# Substitutions in a minibinder against an ester cyclase

The target is an ester cyclase from Verrucomicrobiota, or possibly one domain of it. The site combines loops bearing acidic residues with a largely nonpolar stretch at the C-terminus.

Target sequence: MNSNNKTTVRLLIEEVLNRGNLVVLEEIVHPDYRYTSSTEQMQGIDDLKSFILGFRSAFPNLKISIDEQIGEGTKVCTRISITGTHLGDFLDIPPTGKEIAVQGTIISRLEKGLIIEEWELLDQLLLLQQLGIAPV

Starting binder, 63 residues: SSARRRMFRYRVIAIILLAILEAYRSGRMSREEARRELEKTRRYFGNKDEVSREMIEIAERLV

The predicted pose of the binder on its target:
């Protein structure tokens, strides 16, 4: 039933990314987790942990809002909005103090209630423009 | 981990360079402005490794 799958993906965003609860991460993510976006690839749950810690360090007030979720079968599609202030190292860029507000979509695949694969499309050009490292 | 960080950097550099080149070719950015943006990119990434530097140098030759 995909309503349980949507709840599991929501926990990853709200408890783990927004609150930093890594105990919950280990309960909802498969050890062989894979993630793909245009700029990042992750293999295994330890890569995901390292990414989350780095992302939260770069943006200590990180907030990810769920704008919409659609579930079907073993997959959940989540539209998100990300806000934060760039206060730590990110993308080999020292903190700029700039605020970000970008949108993205994540497709998550679950096996037996565990998140095992995700694909993300994020407005990465807008992000780099907001950080002041790409032209408008 | 080190290889992953390098690939992440290369993809970010590519996004920035394409944005500069597209603005230059479309006339939104003058040659002088495009060269200033390329110099900024070089300051951030030009000393990280040889591939990052070479990517930027290729874009510099196109402006």
């Amino acid at each position: 039933m995909n309503s349980n799958n949507k709840t599991t993906v929501r926990l990853l965003i709200e408890e783990v990314l927004n609150r930093g609860n890594l105990v919950v991460l280990e309960e909802i993510v498969h050890p062989d987790y894979r993630y793909t976006s245009s700029t990042e690839q992750m293999q295994g749950i330890d890569d995901l942990k390292s990414f989350i810690l780095g992302f939260r360090s770069a943006f200590p007030n990180l907030k990810i809002s769920i704008d919409e979720q659609i579930g079907e079968g073993t997959k959940v599609c989540t539209r998100i909005s990300i806000t934060g202030t760039h206060l730590g190292d990110f993308l080999d860029i020292p903190p700029t103090g700039k605020e970000i507000a970008v949108q993205g979509t994540i497709i998550s695949r679950l096996e037996k209630g565990l998140i095992i694969e995700e694909w993300e499309l994020l407005d990465q050009l807008l992000l780099l423009q907001q950080l002041g490292i790409a032209p408008v | 981990s080190s290889a992953r960080r390098r690939m992440f950097r290369y993809r970010v550099i590519a996004i920035i360079l394409l944005a500069i080149l597209e603005a230059y070719r479309s006339g939104r950015m003058s040659r002088e402005e495009a060269r200033r943006e390329l110099e900024k990119t070089r300051r951030y990434f030009g000393n990280k490794d040889e591939v990052s530097r070479e990517m930027i140098e290729i874009a510099e030759r196109l402006v």

Nothing here is measured in a lab: every structure and outcome is a computed prediction. Each candidate carries substitutions in the binder and is compared with the baseline, the best design so far.

## Ala19Gln/Glu37Trp

Ala19 in the binder's first helix and Glu37 in its second both touch target Pro135. How does Ala19Gln/Glu37Trp affect the thermodynamic favourability of binding?

Predicted favourability goes up sharply, and this candidate becomes the baseline. Gln19 keeps that contact, reaches target Leu125 and hydrogen-bonds to the Pro135 backbone. Trp37 lies along target Gly132, Ile133, Ala134 and Pro135. A broad ring plausibly suits this nonpolar stretch better than a carboxylate, though this comparison cannot divide the credit.

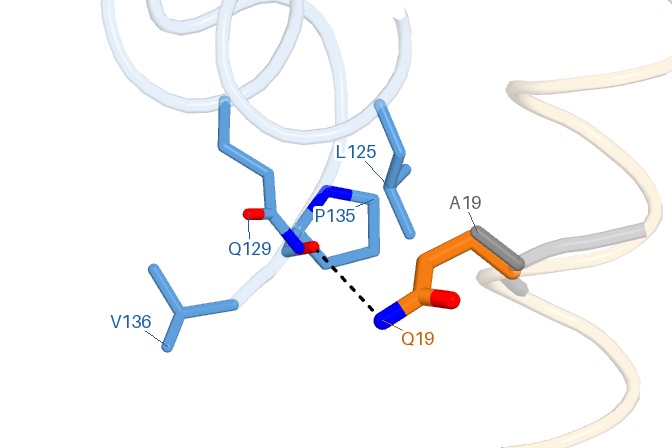
Ala19Gln beside target Leu125 and Pro135, with the old side chain gray, the new one orange and target residues blue. Each close-up shows one of several predicted models, with close polar atoms joined by dashes; some don't hold up in repeat predictions, and the text doesn't count them.

## Arg11Asn

Arg11, in the first helix, rests against target Thr39. Does Arg11Asn favour binding or disfavour it?

Neither, the prediction suggests, so the baseline stays. Asn11 still meets Thr39, a contact that apparently needs neither arginine's length nor its charge.

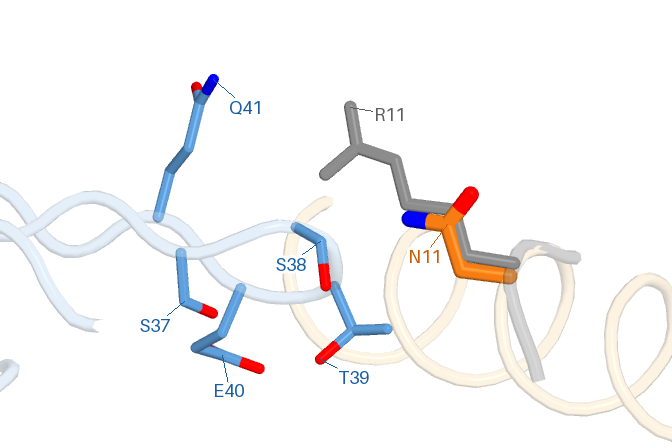
Arg11Asn beside target Ser38, Thr39 and Glu40.

## Arg11Asn/Tyr44Lys

Arg11 touches target Thr39, while Tyr44 in the second helix lies against target Pro94 and Ile133. Is Arg11Asn/Tyr44Lys better, worse or the same as the baseline for binding?

Worse, by prediction, and it is dropped. Asn11 keeps Thr39, Lys44 keeps only Ile133, and binder Lys48 loses target Asp92. Since Arg11Asn alone is neutral, lysine is the likely cause, perhaps because its charge fits poorly beside nonpolar residues.

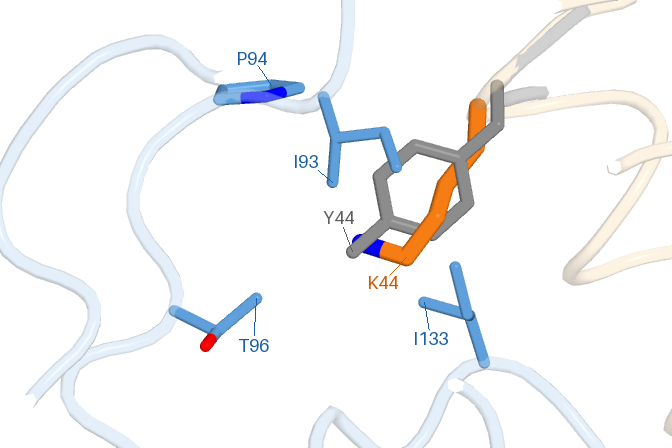
Tyr44Lys beside target Ile93, Pro94 and Ile133.

## Val12Gly/Arg28Leu

Val12 in the first helix sits against target Leu128, and Arg28 in a binder loop grazes target Val136. How does predicted affinity change with Val12Gly/Arg28Leu?

It falls steeply, and the baseline stands. Gly12 only brushes target Gln124 and Leu128, and Leu28 finds no lasting partner. Despite new contacts elsewhere, binder Arg4 loses its salt bridge to target Asp47, and Gln19 its hydrogen bond. Glycine probably removes useful packing and loosens the helix, but neither substitution is tested alone.

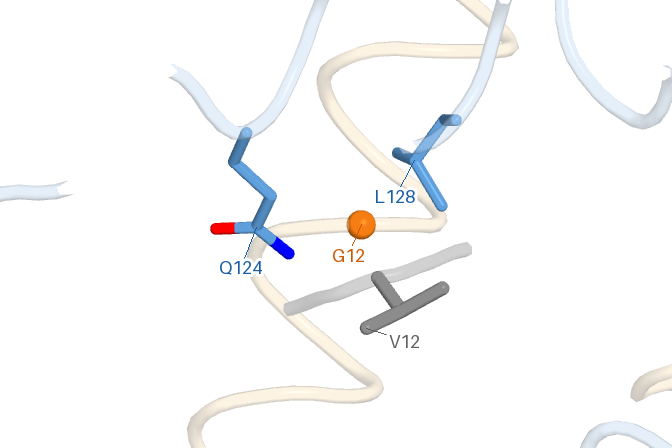
Val12Gly beside target Gln124 and Leu128.

## Phe8Glu

Phe8, in the first helix, contacts target Thr39, Glu40 and Leu91. What does Phe8Glu do to affinity?

Nothing meaningful: predicted affinity holds steady, and Phe8 stays. Glu8 keeps the Leu91 contact but puts a negative charge near Glu40. The aromatic ring appears dispensable, and the contacts do not explain why the like charges are tolerated.

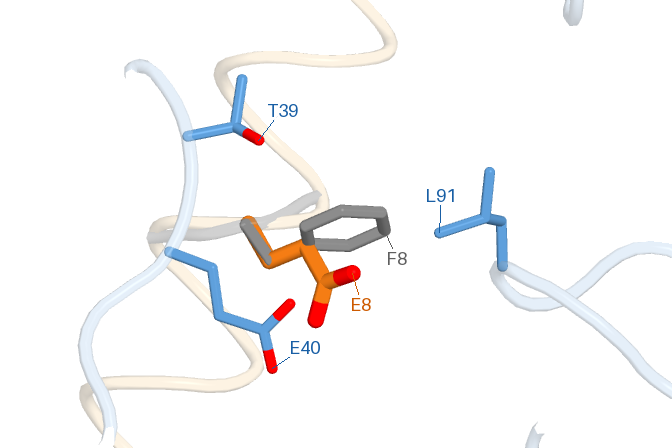
Phe8Glu beside target Thr39, Glu40 and Leu91.

## Arg9Asp

Arg9, in the first helix, forms a salt bridge with target Asp92. Does Arg9Asp give better affinity than the baseline has?

No, far poorer predicted affinity, so Arg9 stays. The binder shifts, and Asp9 touches target Thr39, with a hydrogen bond to target Ser38 and a backbone hydrogen bond with target Gln124. Other contacts form, but binder Phe8 and Arg11 lose Thr39, and Arg4 loses its bridge to target Asp47. Reversing the charge likely turns an anchoring attraction to Asp92 into repulsion.

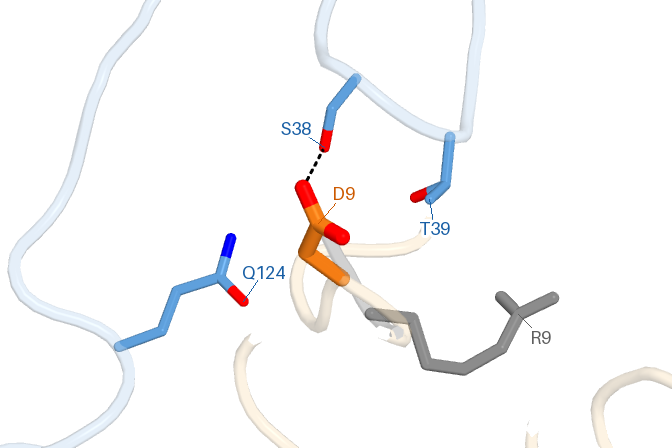
Arg9Asp beside target Ser38, Thr39 and Gln124, with the old binder laid onto the new pose.

## Gln19Val

Gln19 touches target Leu125 and Pro135 and hydrogen-bonds to the latter's backbone. How is the favourability of binding affected by Gln19Val?

It is essentially unaffected in the prediction, and Gln19 is retained. Val19 touches both residues without the hydrogen bond, suggesting that the bond adds little.

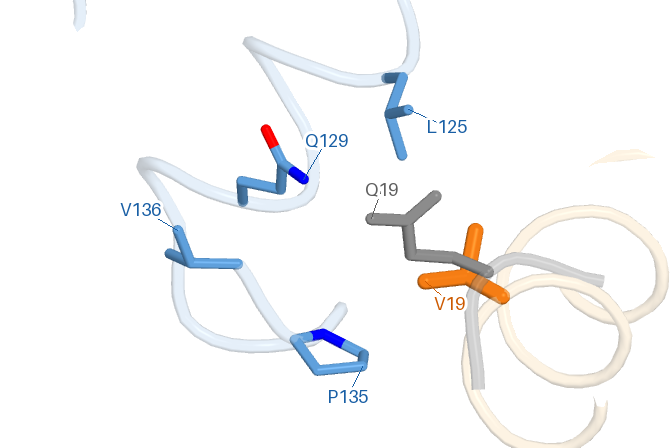
Gln19Val beside target Leu125 and Pro135.

## Trp37Met

Trp37 covers the target from Gly132 to Pro135. Does Trp37Met favour binding or disfavour it?

It strongly disfavours predicted binding and is discarded. Met37 misses Gly132 while keeping the rest, binder Ile16 loses target Ala134, and Gln19 loses its hydrogen bond. A slim, flexible chain seems unable to hold this stretch as the broad, rigid ring does.

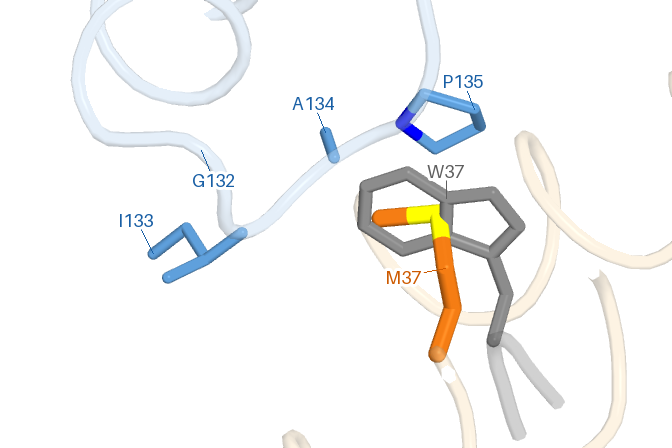
Trp37Met beside target Gly132, Ile133, Ala134 and Pro135.

## Trp37Leu

Here a branched side chain replaces the ring spanning target Gly132 to Pro135. Is Trp37Leu better, worse or the same as the baseline for binding?

Much worse, as computed, so Trp37 remains. Leu37 reaches only Pro135, and Gln19 again loses its hydrogen bond. Hydrophobicity alone appears insufficient, which points to tryptophan's size and shape as a major source of the first candidate's gain.

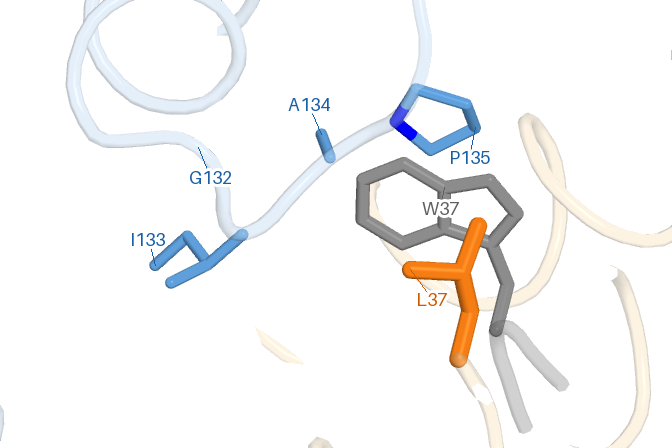
Trp37Leu beside the target stretch from Gly132 to Pro135.

## Gln19Met/Phe45Tyr

Gln19 meets target Leu125 and Pro135, and Phe45 in the second helix leans on target Ile93. What happens to predicted affinity with Gln19Met/Phe45Tyr?

It falls, and neither substitution is kept. Met19 retains both contacts without the hydrogen bond. Tyr45 touches target Asp92 and Ile93 and hydrogen-bonds to the backbone of target Leu91. Valine's tolerance at position 19 casts some suspicion on tyrosine, but neither substitution is isolated, and the contacts do not explain the loss.

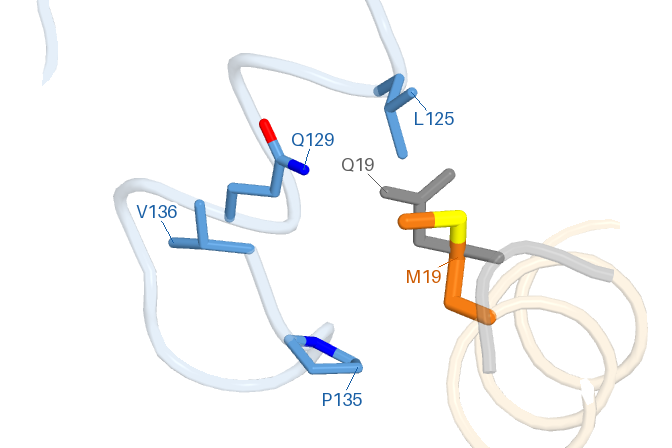
Gln19Met beside target Leu125 and Pro135.

## Arg11Asn/Asn47Gly

Arg11 touches target Thr39, whereas Asn47, in a binder loop, has no consistent target contact. What does Arg11Asn/Asn47Gly do to affinity?

Nothing meaningful is predicted, and the baseline is unchanged. Asn11 keeps Thr39 and Gly47 remains unengaged, so the interface probably has little to lose here.

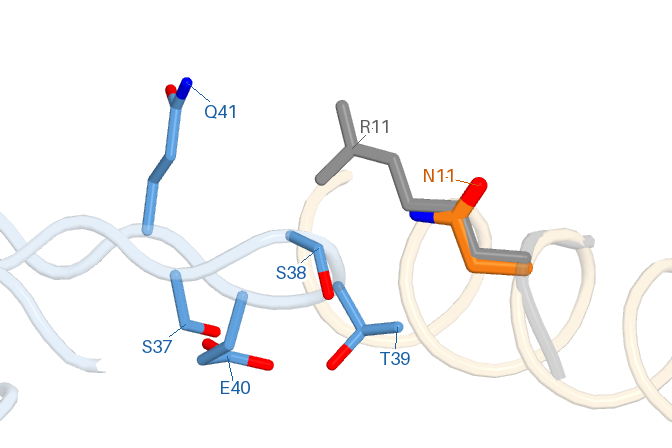
Arg11Asn beside the target stretch from Ser37 to Gln41.

## Phe8Leu

Phe8 lies against target Thr39, Glu40 and Leu91. Does Phe8Leu give better affinity than the baseline has?

No, about equal predicted affinity, and it is not adopted. Leu8 keeps Thr39 and Leu91 but loses Glu40. A smaller nonpolar group apparently serves as well as the ring.

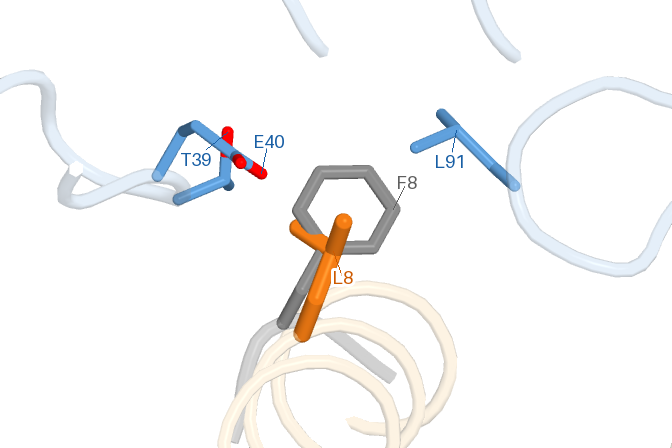
Phe8Leu beside target Thr39, Glu40 and Leu91.

## Tyr44Val

Tyr44 rests on target Pro94 and Ile133. How does Tyr44Val affect the favourability of binding?

Modelled favourability is about the same, and Tyr44 stays. Val44 only skims target Asp92 and Pro94. Meanwhile binder Arg5 gains a salt bridge to target Asp89, and both Arg5 and Arg9 settle against Asp92, possibly compensating. Lysine's earlier penalty therefore seems to involve more than losing the ring.

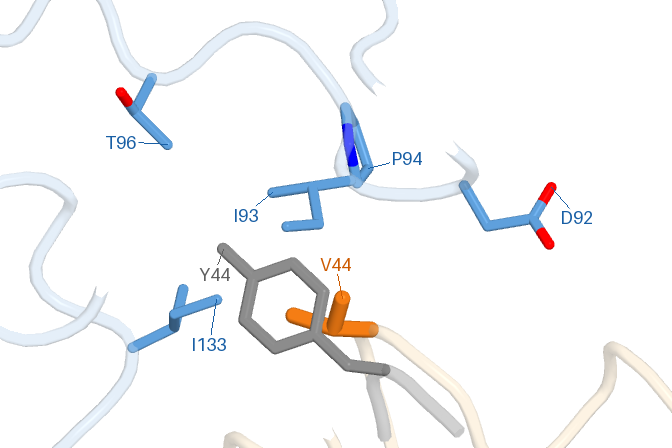
Tyr44Val beside target Asp92, Pro94 and Ile133.

## Phe8Ile/Ile15Ala

Phe8 contacts target Thr39, Glu40 and Leu91, and Ile15, further along the same helix, contacts target Leu125 and Leu128. Does Phe8Ile/Ile15Ala favour binding or disfavour it?

Neither, it seems from the prediction, so the baseline stands. Ile8 touches only Glu40, and Ala15 makes glancing contact with target Gln124 and Leu128. Neither position appears to need its bulk, although opposing effects could cancel.

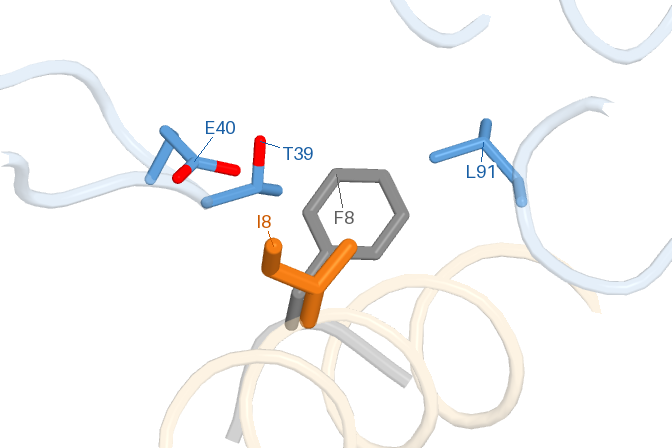
Phe8Ile beside target Thr39, Glu40 and Leu91.

## Arg5Asn/Met29Tyr

Arg5 in the first helix makes only light contact with target Asp92, and Met29 in a binder loop touches target Pro135. Is Arg5Asn/Met29Tyr better, worse or the same as the baseline for binding?

It is predicted to be worse and is set aside. Asn5 has no stable target contact, while Tyr29 still meets Pro135. Losing a positive charge near the acidic loop may be responsible, but so may tyrosine's bulk.

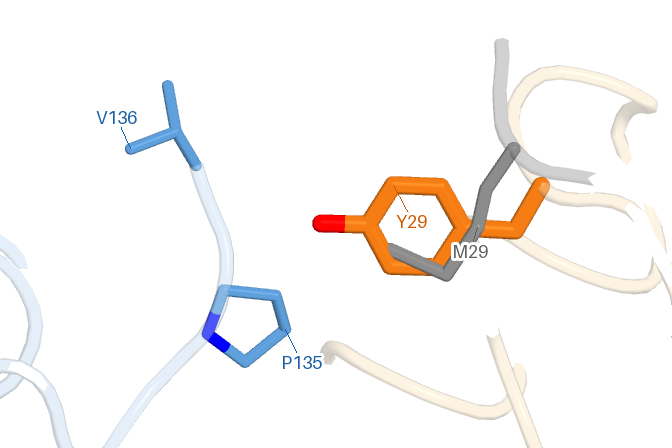
Met29Tyr beside target Pro135 and Val136.

## Phe8Thr

Phe8 sets its ring against target Thr39, Glu40 and Leu91. How does predicted affinity change with Phe8Thr?

It rises, and this candidate becomes the baseline. Thr8 hydrogen-bonds to the Thr39 backbone and to Glu40, against which it also rests, and binder Arg4 gains packing with target Asp47. A small hydroxyl-bearing side chain likely suits this polar edge by making bonds that phenylalanine, glutamate, leucine and isoleucine do not.

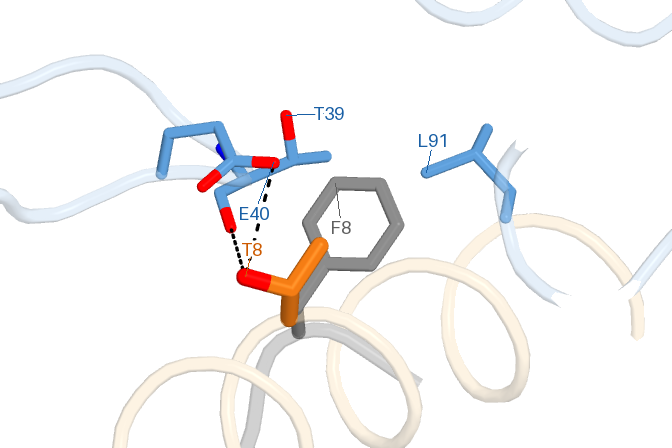
Phe8Thr beside target Thr39, Glu40 and Leu91.

## Phe8Thr/Ala19Gln/Glu37Trp

The best design overall carries these three substitutions. It is predicted to bind far better than the start, and its interface is modelled with confidence.

Final sequence: SSARRRMTRYRVIAIILLQILEAYRSGRMSREEARRWLEKTRRYFGNKDEVSREMIEIAERLV

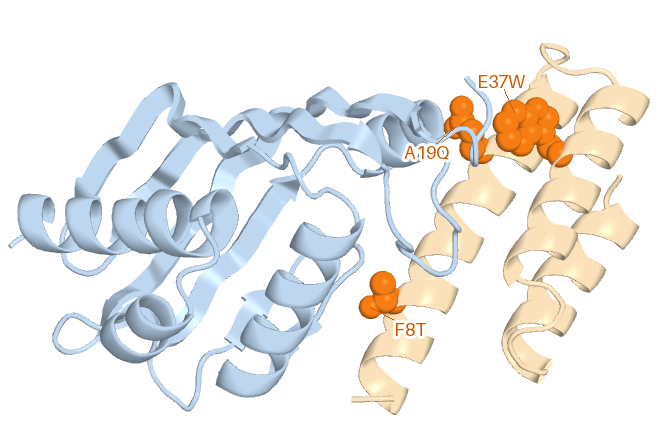
The whole final complex, with the target pale blue, the binder pale orange and side chains that differ from the start as orange spheres.

The predictions favour tryptophan at binder position 37, spread across target Gly132 to Pro135, and arginine at position 9, paired with target Asp92. At position 8 they prefer threonine, hydrogen-bonding to target Thr39 and Glu40. A nonpolar side chain at position 12, against target Leu128, probably matters too. Binder positions 11, 19 and 44 each accept a smaller residue, as do 15 and 47 in paired substitutions.

They argue against methionine or leucine at 37, a negative charge at 9, and probably glycine at 12 and lysine at 44. Gln19Met/Phe45Tyr and Arg5Asn/Met29Tyr are also disfavoured as pairs, with the responsible substitutions unresolved.